The target is a chemoreceptor zinc-binding domain-containing protein from Hymenobacter, or possibly one domain of it. The site is a mostly helical surface with an adjoining loop, and the binder is a nanobody.

Target sequence: MSDDLKQEFDAARIKHMLFKSKLRSALFGSQTAEGPIRDPQQCAFGHWLTQRVLPDFGHLSESRELDRLHTQIHREASRLLDMHHAGQQDAAIAELTEINRLADQITRLLRTMEDSVRSGR

Starting nanobody: QVQLVESGGGLVQSGDSLRLSCTASGRINEDIYMGWYRQAPGKRRELVADILGEDFINYADSVKGRFTISRDNTKDTVYLQMNSLKPEDTAVYYCNAYEADKNKDYWGKGTQVTVSS

The two are predicted to dock like this:
Amino acid sequence: MSDDLKQEFDAARIKHMLFKSKLRSALFGSQTAEGPIRDPQQCAFGHWLTQRVLPDFGHLSESRELDRLHTQIHREASRLLDMHHAGQQDAAIAELTEINRLADQITRLLRTMEDSVRSGR
Amino acid sequence: QVQLVESGGGLVQSGDSLRLSCTASGRINEDIYMGWYRQAPGKRRELVADILGEDFINYADSVKGRFTISRDNTKDTVYLQMNSLKPEDTAVYYCNAYEADKNKDYWGKGTQVTVSS
């Protein structure tokens, strides 16, 4: 396996972890740009999915599921931001549990997908 | 099962600097964010800065360019260097450890920072 491939998946994991941090920051009242949180097409991880994963690994079921989960996590994050702006700040923070569940699924899928790509599947 | 102890707060004048430190005890894993939040009287607690590992850092817009978060090599201690302090930075500053996979926070008791004009 090449170091380039491992580094690519490590970078994707980190982009995803930073998404979680930005959402949490916004729900705690910090003035963080909301576009990359709400819109999967403004997200660095989303750019990677569109430009690399789907074109090059779209034959893997992991790739399609990853795209679905990524869209879903942005939809849920957008809902939490809407709750926050409507004055439901404590409720929005409590619902980070669902974001974290989706994020865990994405992380596990990245690991499985990296293994599949490494084996030539 | 993380206990957090802050130090370094105090009374300073506008334009001064302070350095906060926070030491964690108990089980710390590499996937825990550590950071600083602040709460002024009558306001909600807000994020100031957090860090994952040593390199993945997030700041509130209001402190970018003035505050710097860092973490020591053992990852047990996190620092907040606060430069060019303003009266609006006056708050109790809380150290936080955040387990994102469990949506679980651990909080220190806080250290007061007061910036006079």

All structures and binding changes here come from a model's predictions, and none is measured. Numbering runs sequentially along each chain, and residues belong to the nanobody unless marked as the target's. Each mutant is built on and compared with the reference, the best design so far.

## Mutant 1

Here isoleucine in place of Phe56, leucine in place of Tyr98, aspartate in place of Asn103 and proline in place of Asp105 lower predicted binding. No reliable pose emerges. Losing the salt bridge from Asp105 in CDR3 to target Arg24 is one plausible cause.

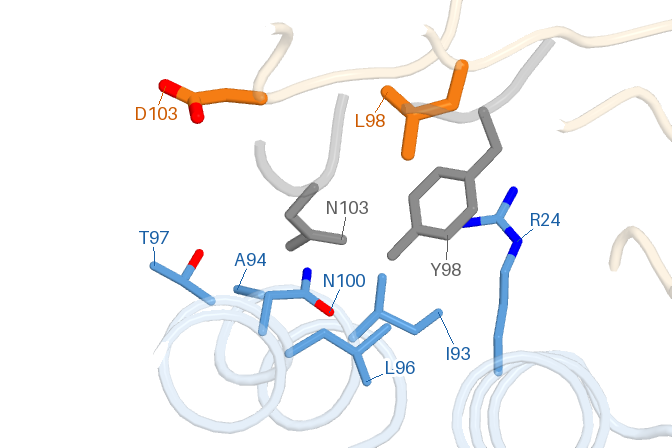
Aspartate 103 and leucine 98 overlaid on the earlier pose near target Arg24 and Leu96, with old side chains gray, new ones orange and target residues blue. The close-ups each come from a single predicted structure, whose polar contacts are dashed; the discussion ignores those that don't recur across predictions.

## Mutant 2

Serine in place of Asp31, lysine in place of Leu52, glycine in place of Asn58 and aspartate in place of Asn103 make the predicted interaction weaker. Placement is uncertain, but lysine may suit target Met17 less than leucine does, and glycine has no side chain to hydrogen-bond with target Lys22.

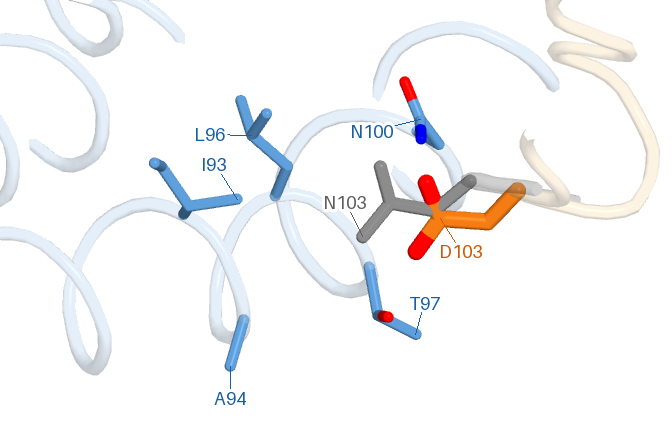
Aspartate 103 overlaid on the earlier pose near target Ile93, Leu96 and Asn100.

## Mutant 3

With leucine in place of Tyr33 and serine in place of Tyr98, the mutant is modelled as equivalent to the reference. Leu33 in CDR1 still rests on target Ser21 but loses the hydrogen bond to the backbone of target Met17. Ser98 trades packing against target Arg24 for a hydrogen bond to target Lys20, so gains and losses may cancel.

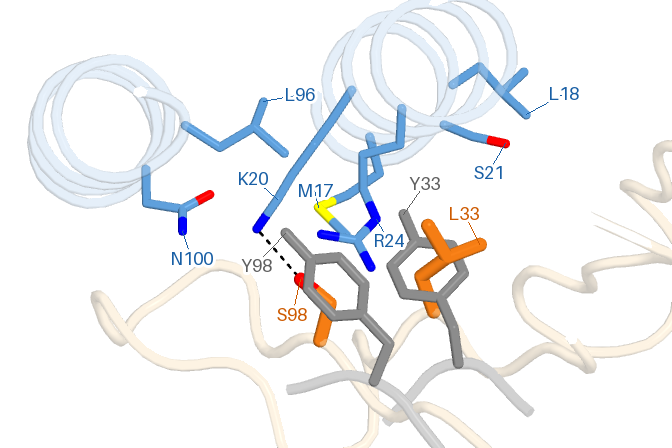
Leucine 33 and serine 98 with target Met17, Lys20, Ser21 and Arg24.

## Mutant 4

With valine in place of Tyr33 and tryptophan in place of Tyr98, the predicted interaction benefits. Val33 only grazes target Ser21, while Trp98 extends the old contact with target Arg24 across target Lys20 and Ser21. The broad indole probably suits the long aliphatic stems of lysine and arginine, though its effect isn't isolated. Both substitutions carry forward.

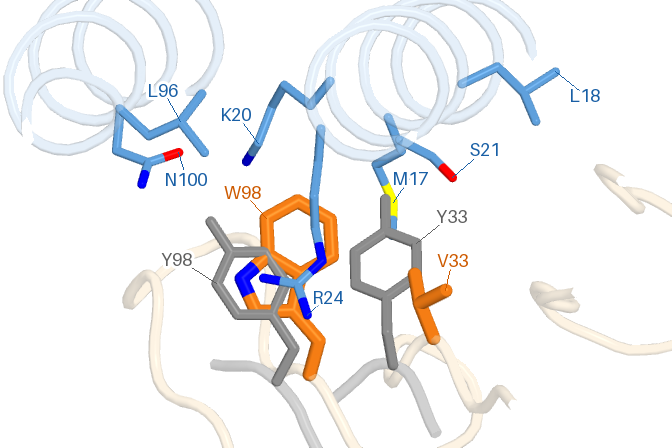
Tryptophan 98 and valine 33 with target Lys20, Ser21 and Arg24.

## Mutant 5

Combining tyrosine in place of Phe56, aspartate in place of Asn58, tyrosine in place of Trp98 and alanine in place of Asp105 is a predicted loss for binding. Asp58 forms a salt bridge with target Lys22 but gives up hydrogen bonds to target Ser21 and Ser25. The broad tryptophan contact and the salt bridge to target Arg24 also go, so several causes are possible.

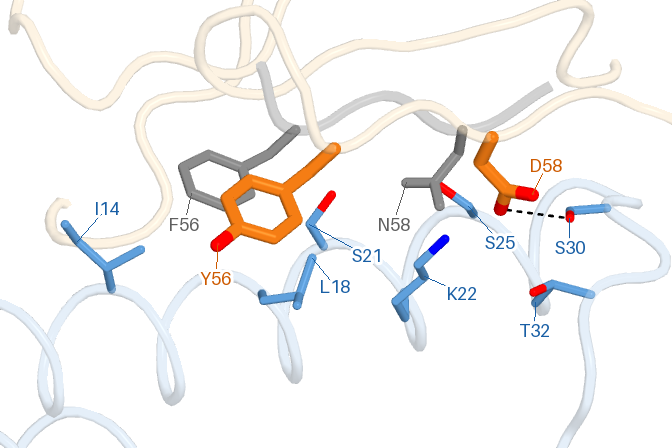
Aspartate 58 and tyrosine 56 with target Leu18, Lys22 and Ser25.

## Mutant 6

Here proline in place of Asn58 lowers predicted binding. This CDR2 position still touches target Ser25, but its hydrogen bonds to target Ser21, Lys22 and Ser25 disappear. Phe56 picks up contacts with those residues, apparently a poor replacement for an amide on such a polar patch.

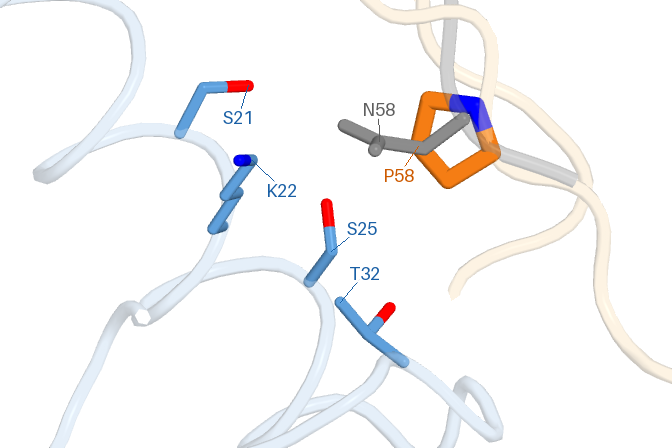
Proline 58 with target Ser21, Lys22 and Ser25.

## Mutant 7

Relative to the reference, valine in place of Ala100 makes the predicted interaction neither stronger nor weaker. This CDR3 residue keeps its backbone hydrogen bond to target Lys20 and adds packing against target Met17 and Lys20. The extra contact brings no clear benefit, and alanine stays.

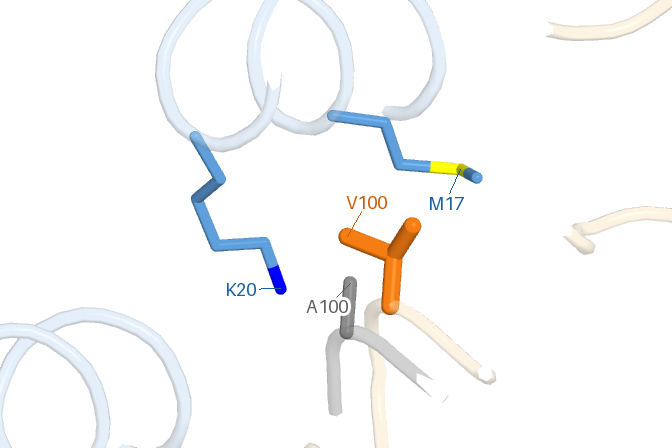
Valine 100 with target Met17 and Lys20.

## Mutant 8

With glutamate in place of Asp31, isoleucine in place of Asp50, alanine in place of Asn96 and tyrosine in place of Asn103, the mutant is modelled as a severely compromised binder. It has no dependable pose. The nonpolar replacements at 50 and 96 cannot keep the hydrogen bonds to target Ser25 and Arg24, which may contribute.

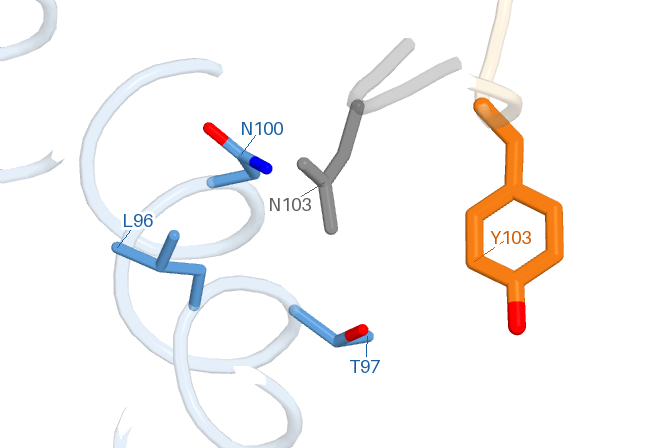
Tyrosine 103 overlaid on the earlier pose near target Leu96, Thr97 and Asn100.

## Mutant 9

With threonine in place of Ile32, proline in place of Asp55, aspartate in place of Phe56 and valine in place of Ala100, the predicted interaction is essentially unaffected. Positions 32 and 55 make no lasting contact before or after. Asp56 keeps touching target Leu18 but leaves target Ile14, and Val100 packs as in mutant 7. The reference stands.

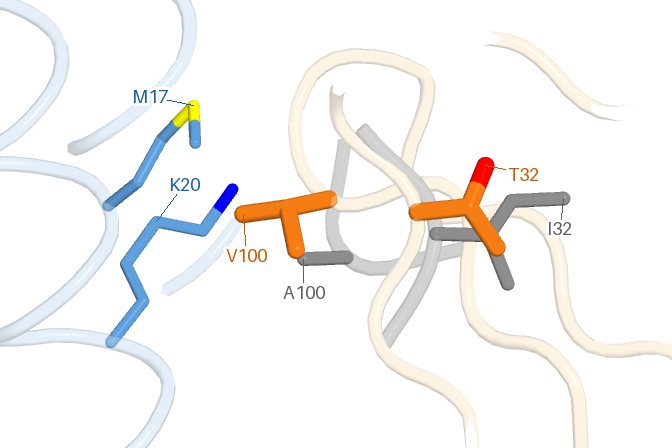
Valine 100 and threonine 32, shown with target Met17 and Lys20.

## Mutant 10

Aspartate in place of Asn103 is a predicted loss for binding. It stays against target Asn100 and even adds a hydrogen bond there, so the contacts don't explain the result. A negative charge may be unwelcome at this CDR3 position, which would also fit mutants 1 and 2.

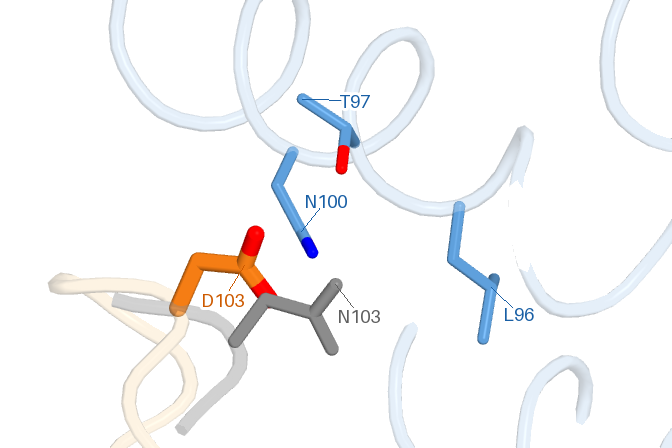
Aspartate 103 with target Leu96, Thr97 and Asn100.

## Mutant 11

Here serine in place of Asn29, phenylalanine in place of Leu52, threonine in place of Ile57 and valine in place of Ala100 raise predicted binding. Phe52 in CDR2 covers target Leu18 as well as target Met17, and Tyr59 gains a backbone hydrogen bond with target Gln31.

Positions 29 and 57 make no persistent contact, and Val100 alone is neutral in mutant 7. That makes the aromatic ring on a hydrophobic patch the likeliest explanation, though it is never tested alone. All four substitutions carry forward.

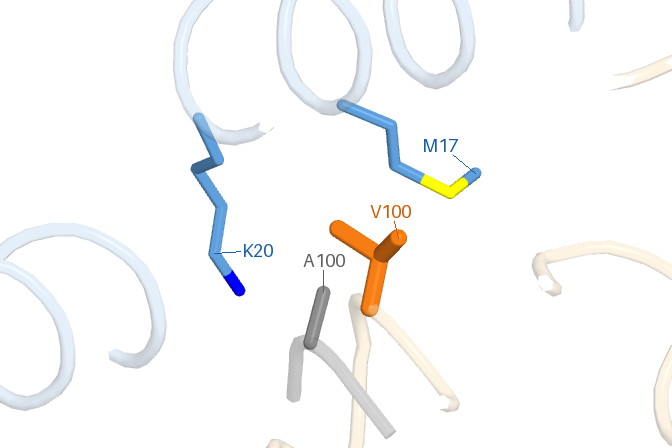
Valine 100 beside target Met17 and Lys20.

## Mutant 12

Asparagine in place of Tyr59 and glutamate in place of Asp105 make the predicted interaction weaker. Glu105 keeps the salt bridge to target Arg24, but Asn96 loses its hydrogen bond to that arginine, and position 59 loses its backbone bond to target Gln31. Either substitution may disturb the local geometry.

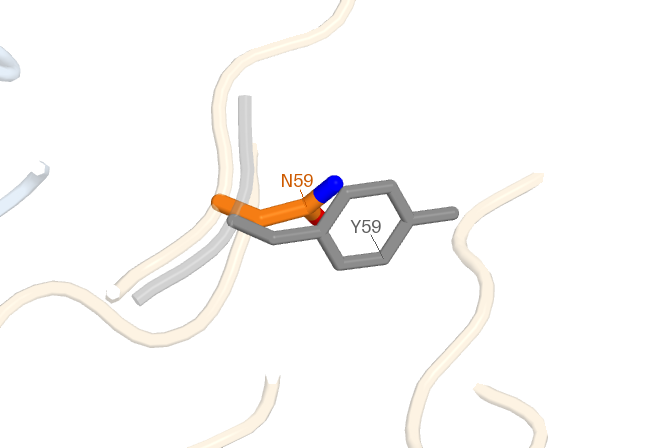
Asparagine 59, with no target residue near enough to draw.

## Mutant 13

With serine in place of Val33, tyrosine in place of Asn58, serine in place of Asp101 and phenylalanine in place of Asn103, the mutant is modelled as a much poorer binder. It cannot be placed with confidence. Bulky rings replace the amides that hydrogen-bond to target Ser25 and Asn100, a likelier cause than the changes at the lightly engaged positions 33 and 101.

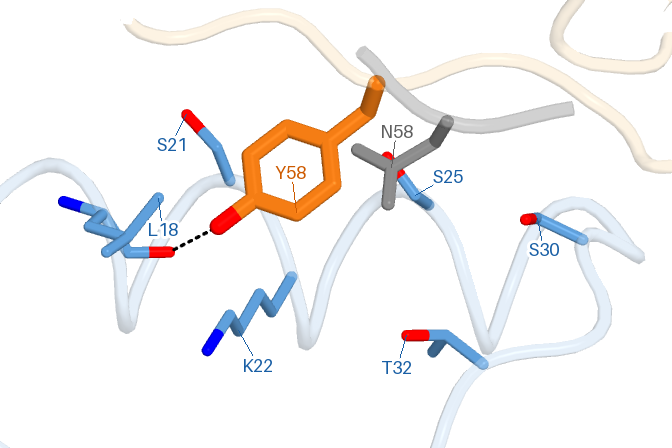
Tyrosine 58 with target Ser21, Lys22 and Ser25.

## Mutant 14

With glycine in place of Tyr59, histidine in place of Val100, tyrosine in place of Asp101 and isoleucine in place of Asp105, the predicted interaction suffers badly. The pose is unresolved, but isoleucine cannot form the salt bridge with target Arg24, and histidine may fit poorly against target Met17 and Lys20.

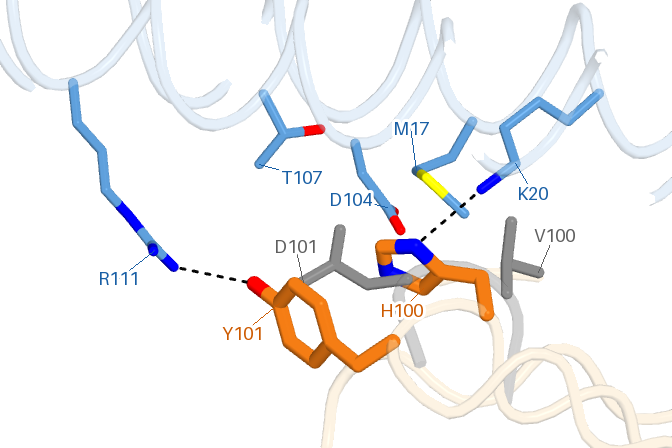
Histidine 100 and tyrosine 101 with target Met17, Lys20, Asp104 and Thr107.

## Mutant 15

Aspartate in place of Phe56 is a predicted gain for binding. This CDR2 residue still touches target Leu18 and adds a salt bridge to target Lys22, which Asn58 now also engages. Tyr37 loses its hydrogen bond to target Arg24, but the charge pairing seems to outweigh that.

In mutant 9 the same substitution comes with neither the bridge nor a gain, so context appears to matter, perhaps because Phe52 now covers target Leu18. Asp56 carries forward.

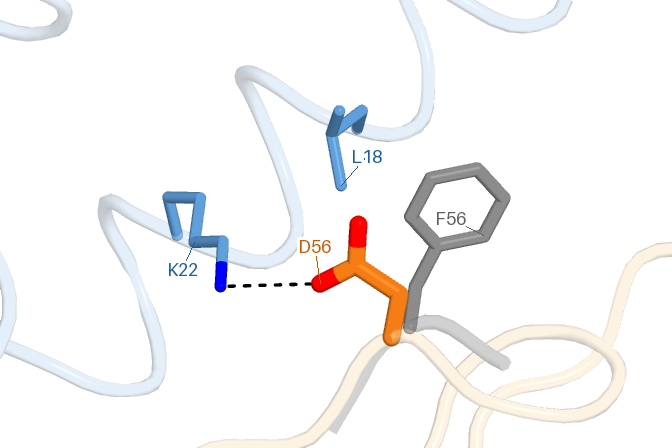
Aspartate 56 with target Leu18 and Lys22.

## Mutant 16

Here threonine in place of Asp31, lysine in place of Asp50, glycine in place of Asp56 and tyrosine in place of Asn103 sharply lower predicted binding. No trustworthy pose results. Possible causes include removing the salt bridge to target Lys22 and reversing the charge beside target Ser25.

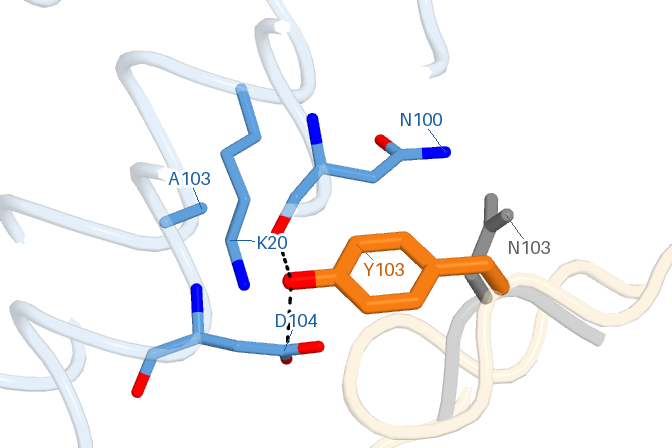
Tyrosine 103 with target Lys20, Asn100 and Asp104.

## Mutant 17

Glycine in place of Asp50, tyrosine in place of Phe52, threonine in place of Asn58 and proline in place of Asp101 make the predicted interaction far weaker. The new contacts are uncertain. Much of the CDR2 surface facing target Met17, Leu18, Lys22 and Ser25 changes at once, and proline may also distort CDR3.

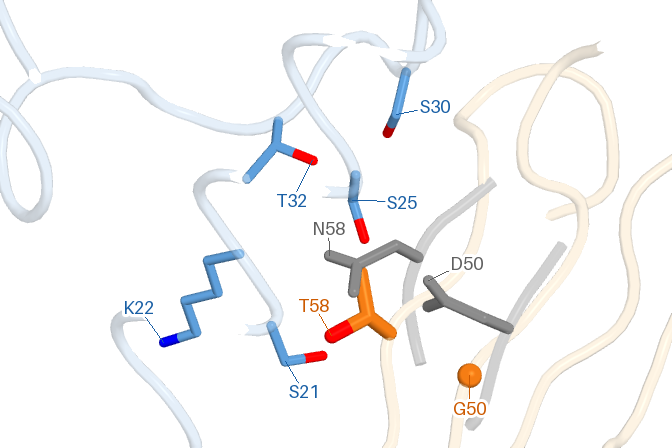
Threonine 58 and glycine 50 with target Ser21, Lys22 and Ser25.

## Mutant 18

With serine in place of Asp50 and leucine in place of Tyr59, the mutant is modelled as a compromised binder. The shorter Ser50 loses the hydrogen bond to target Ser25, and Leu59 loses the backbone bond to target Gln31. As in mutant 12, this hints that the tyrosine helps position its own backbone.

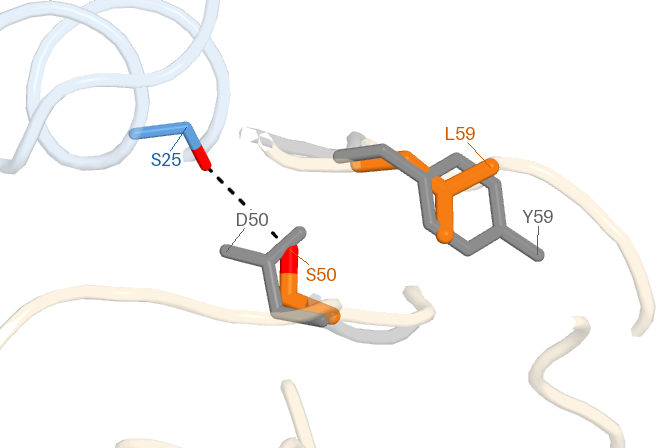
Leucine 59 and serine 50 with target Ser25.

## Mutant 19

With tyrosine in place of Asn58 and phenylalanine in place of Trp98, the predicted interaction suffers. Tyr58 lies against target Ser25 and Thr32 without the amide's hydrogen bonds, and Asp56 loses its salt bridge to target Lys22. The smaller Phe98 keeps only the contact with target Arg24. Either substitution could be responsible.

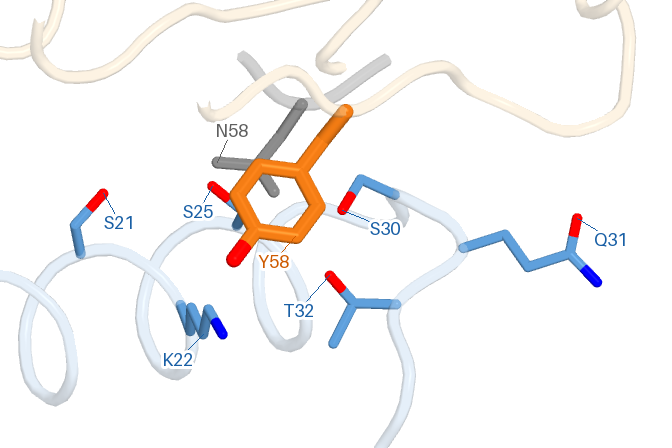
Tyrosine 58 with target Lys22, Ser25 and Thr32.

## What the predictions favor

The best design overall is mutant 15, with far better predicted binding than the start and a confidently modelled interface. It carries Ser29, Val33, Phe52, Asp56, Thr57, Trp98 and Val100.

Final sequence: QVQLVESGGGLVQSGDSLRLSCTASGRISEDIVMGWYRQAPGKRRELVADIFGEDDTNYADSVKGRFTISRDNTKDTVYLQMNSLKPEDTAVYYCNAWEVDKNKDYWGKGTQVTVSS

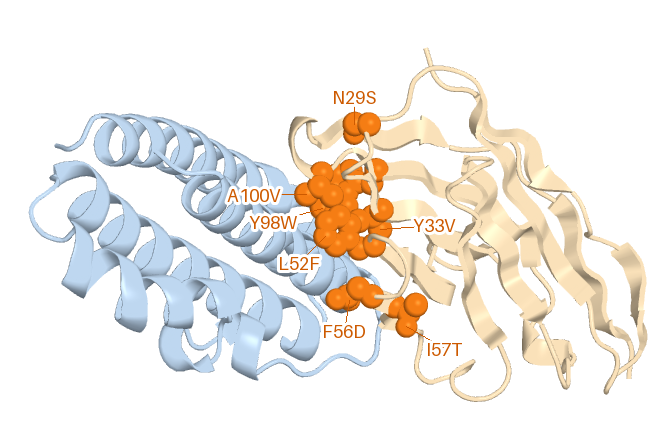
The final complex, with the target pale blue, the nanobody pale orange and side chains that differ from the start as orange spheres.

The predictions favor a binder that covers the target helix from Met17 to Phe28 with both rings and short polar side chains. Tryptophan at 98 spans target Lys20, Ser21 and Arg24, and phenylalanine at 52 covers target Met17 and Leu18, although each arrives alongside other substitutions. Aspartates at 56 and 105 pair with target Lys22 and Arg24. Asp50 and Asn58 hydrogen-bond to target Ser25, Asn96 to target Arg24, and Asn103 to target Asn100.

Around that core, the Tyr59 backbone pairs with target Gln31. In the framework, Tyr37 and Leu47 meet target Phe28 and Arg44 forms a salt bridge with target Asp90, but no mutant tests these positions.

The clearest things to avoid are proline at 58 and aspartate at 103, since each lowers predicted binding alone. Every combination replacing Asp50, Asn58, Tyr59, Asn103 or Asp105 also fares worse, so the predictions favor keeping the tyrosine at 59, the neutral amides at 58 and 103, and the short acids at 50 and 105.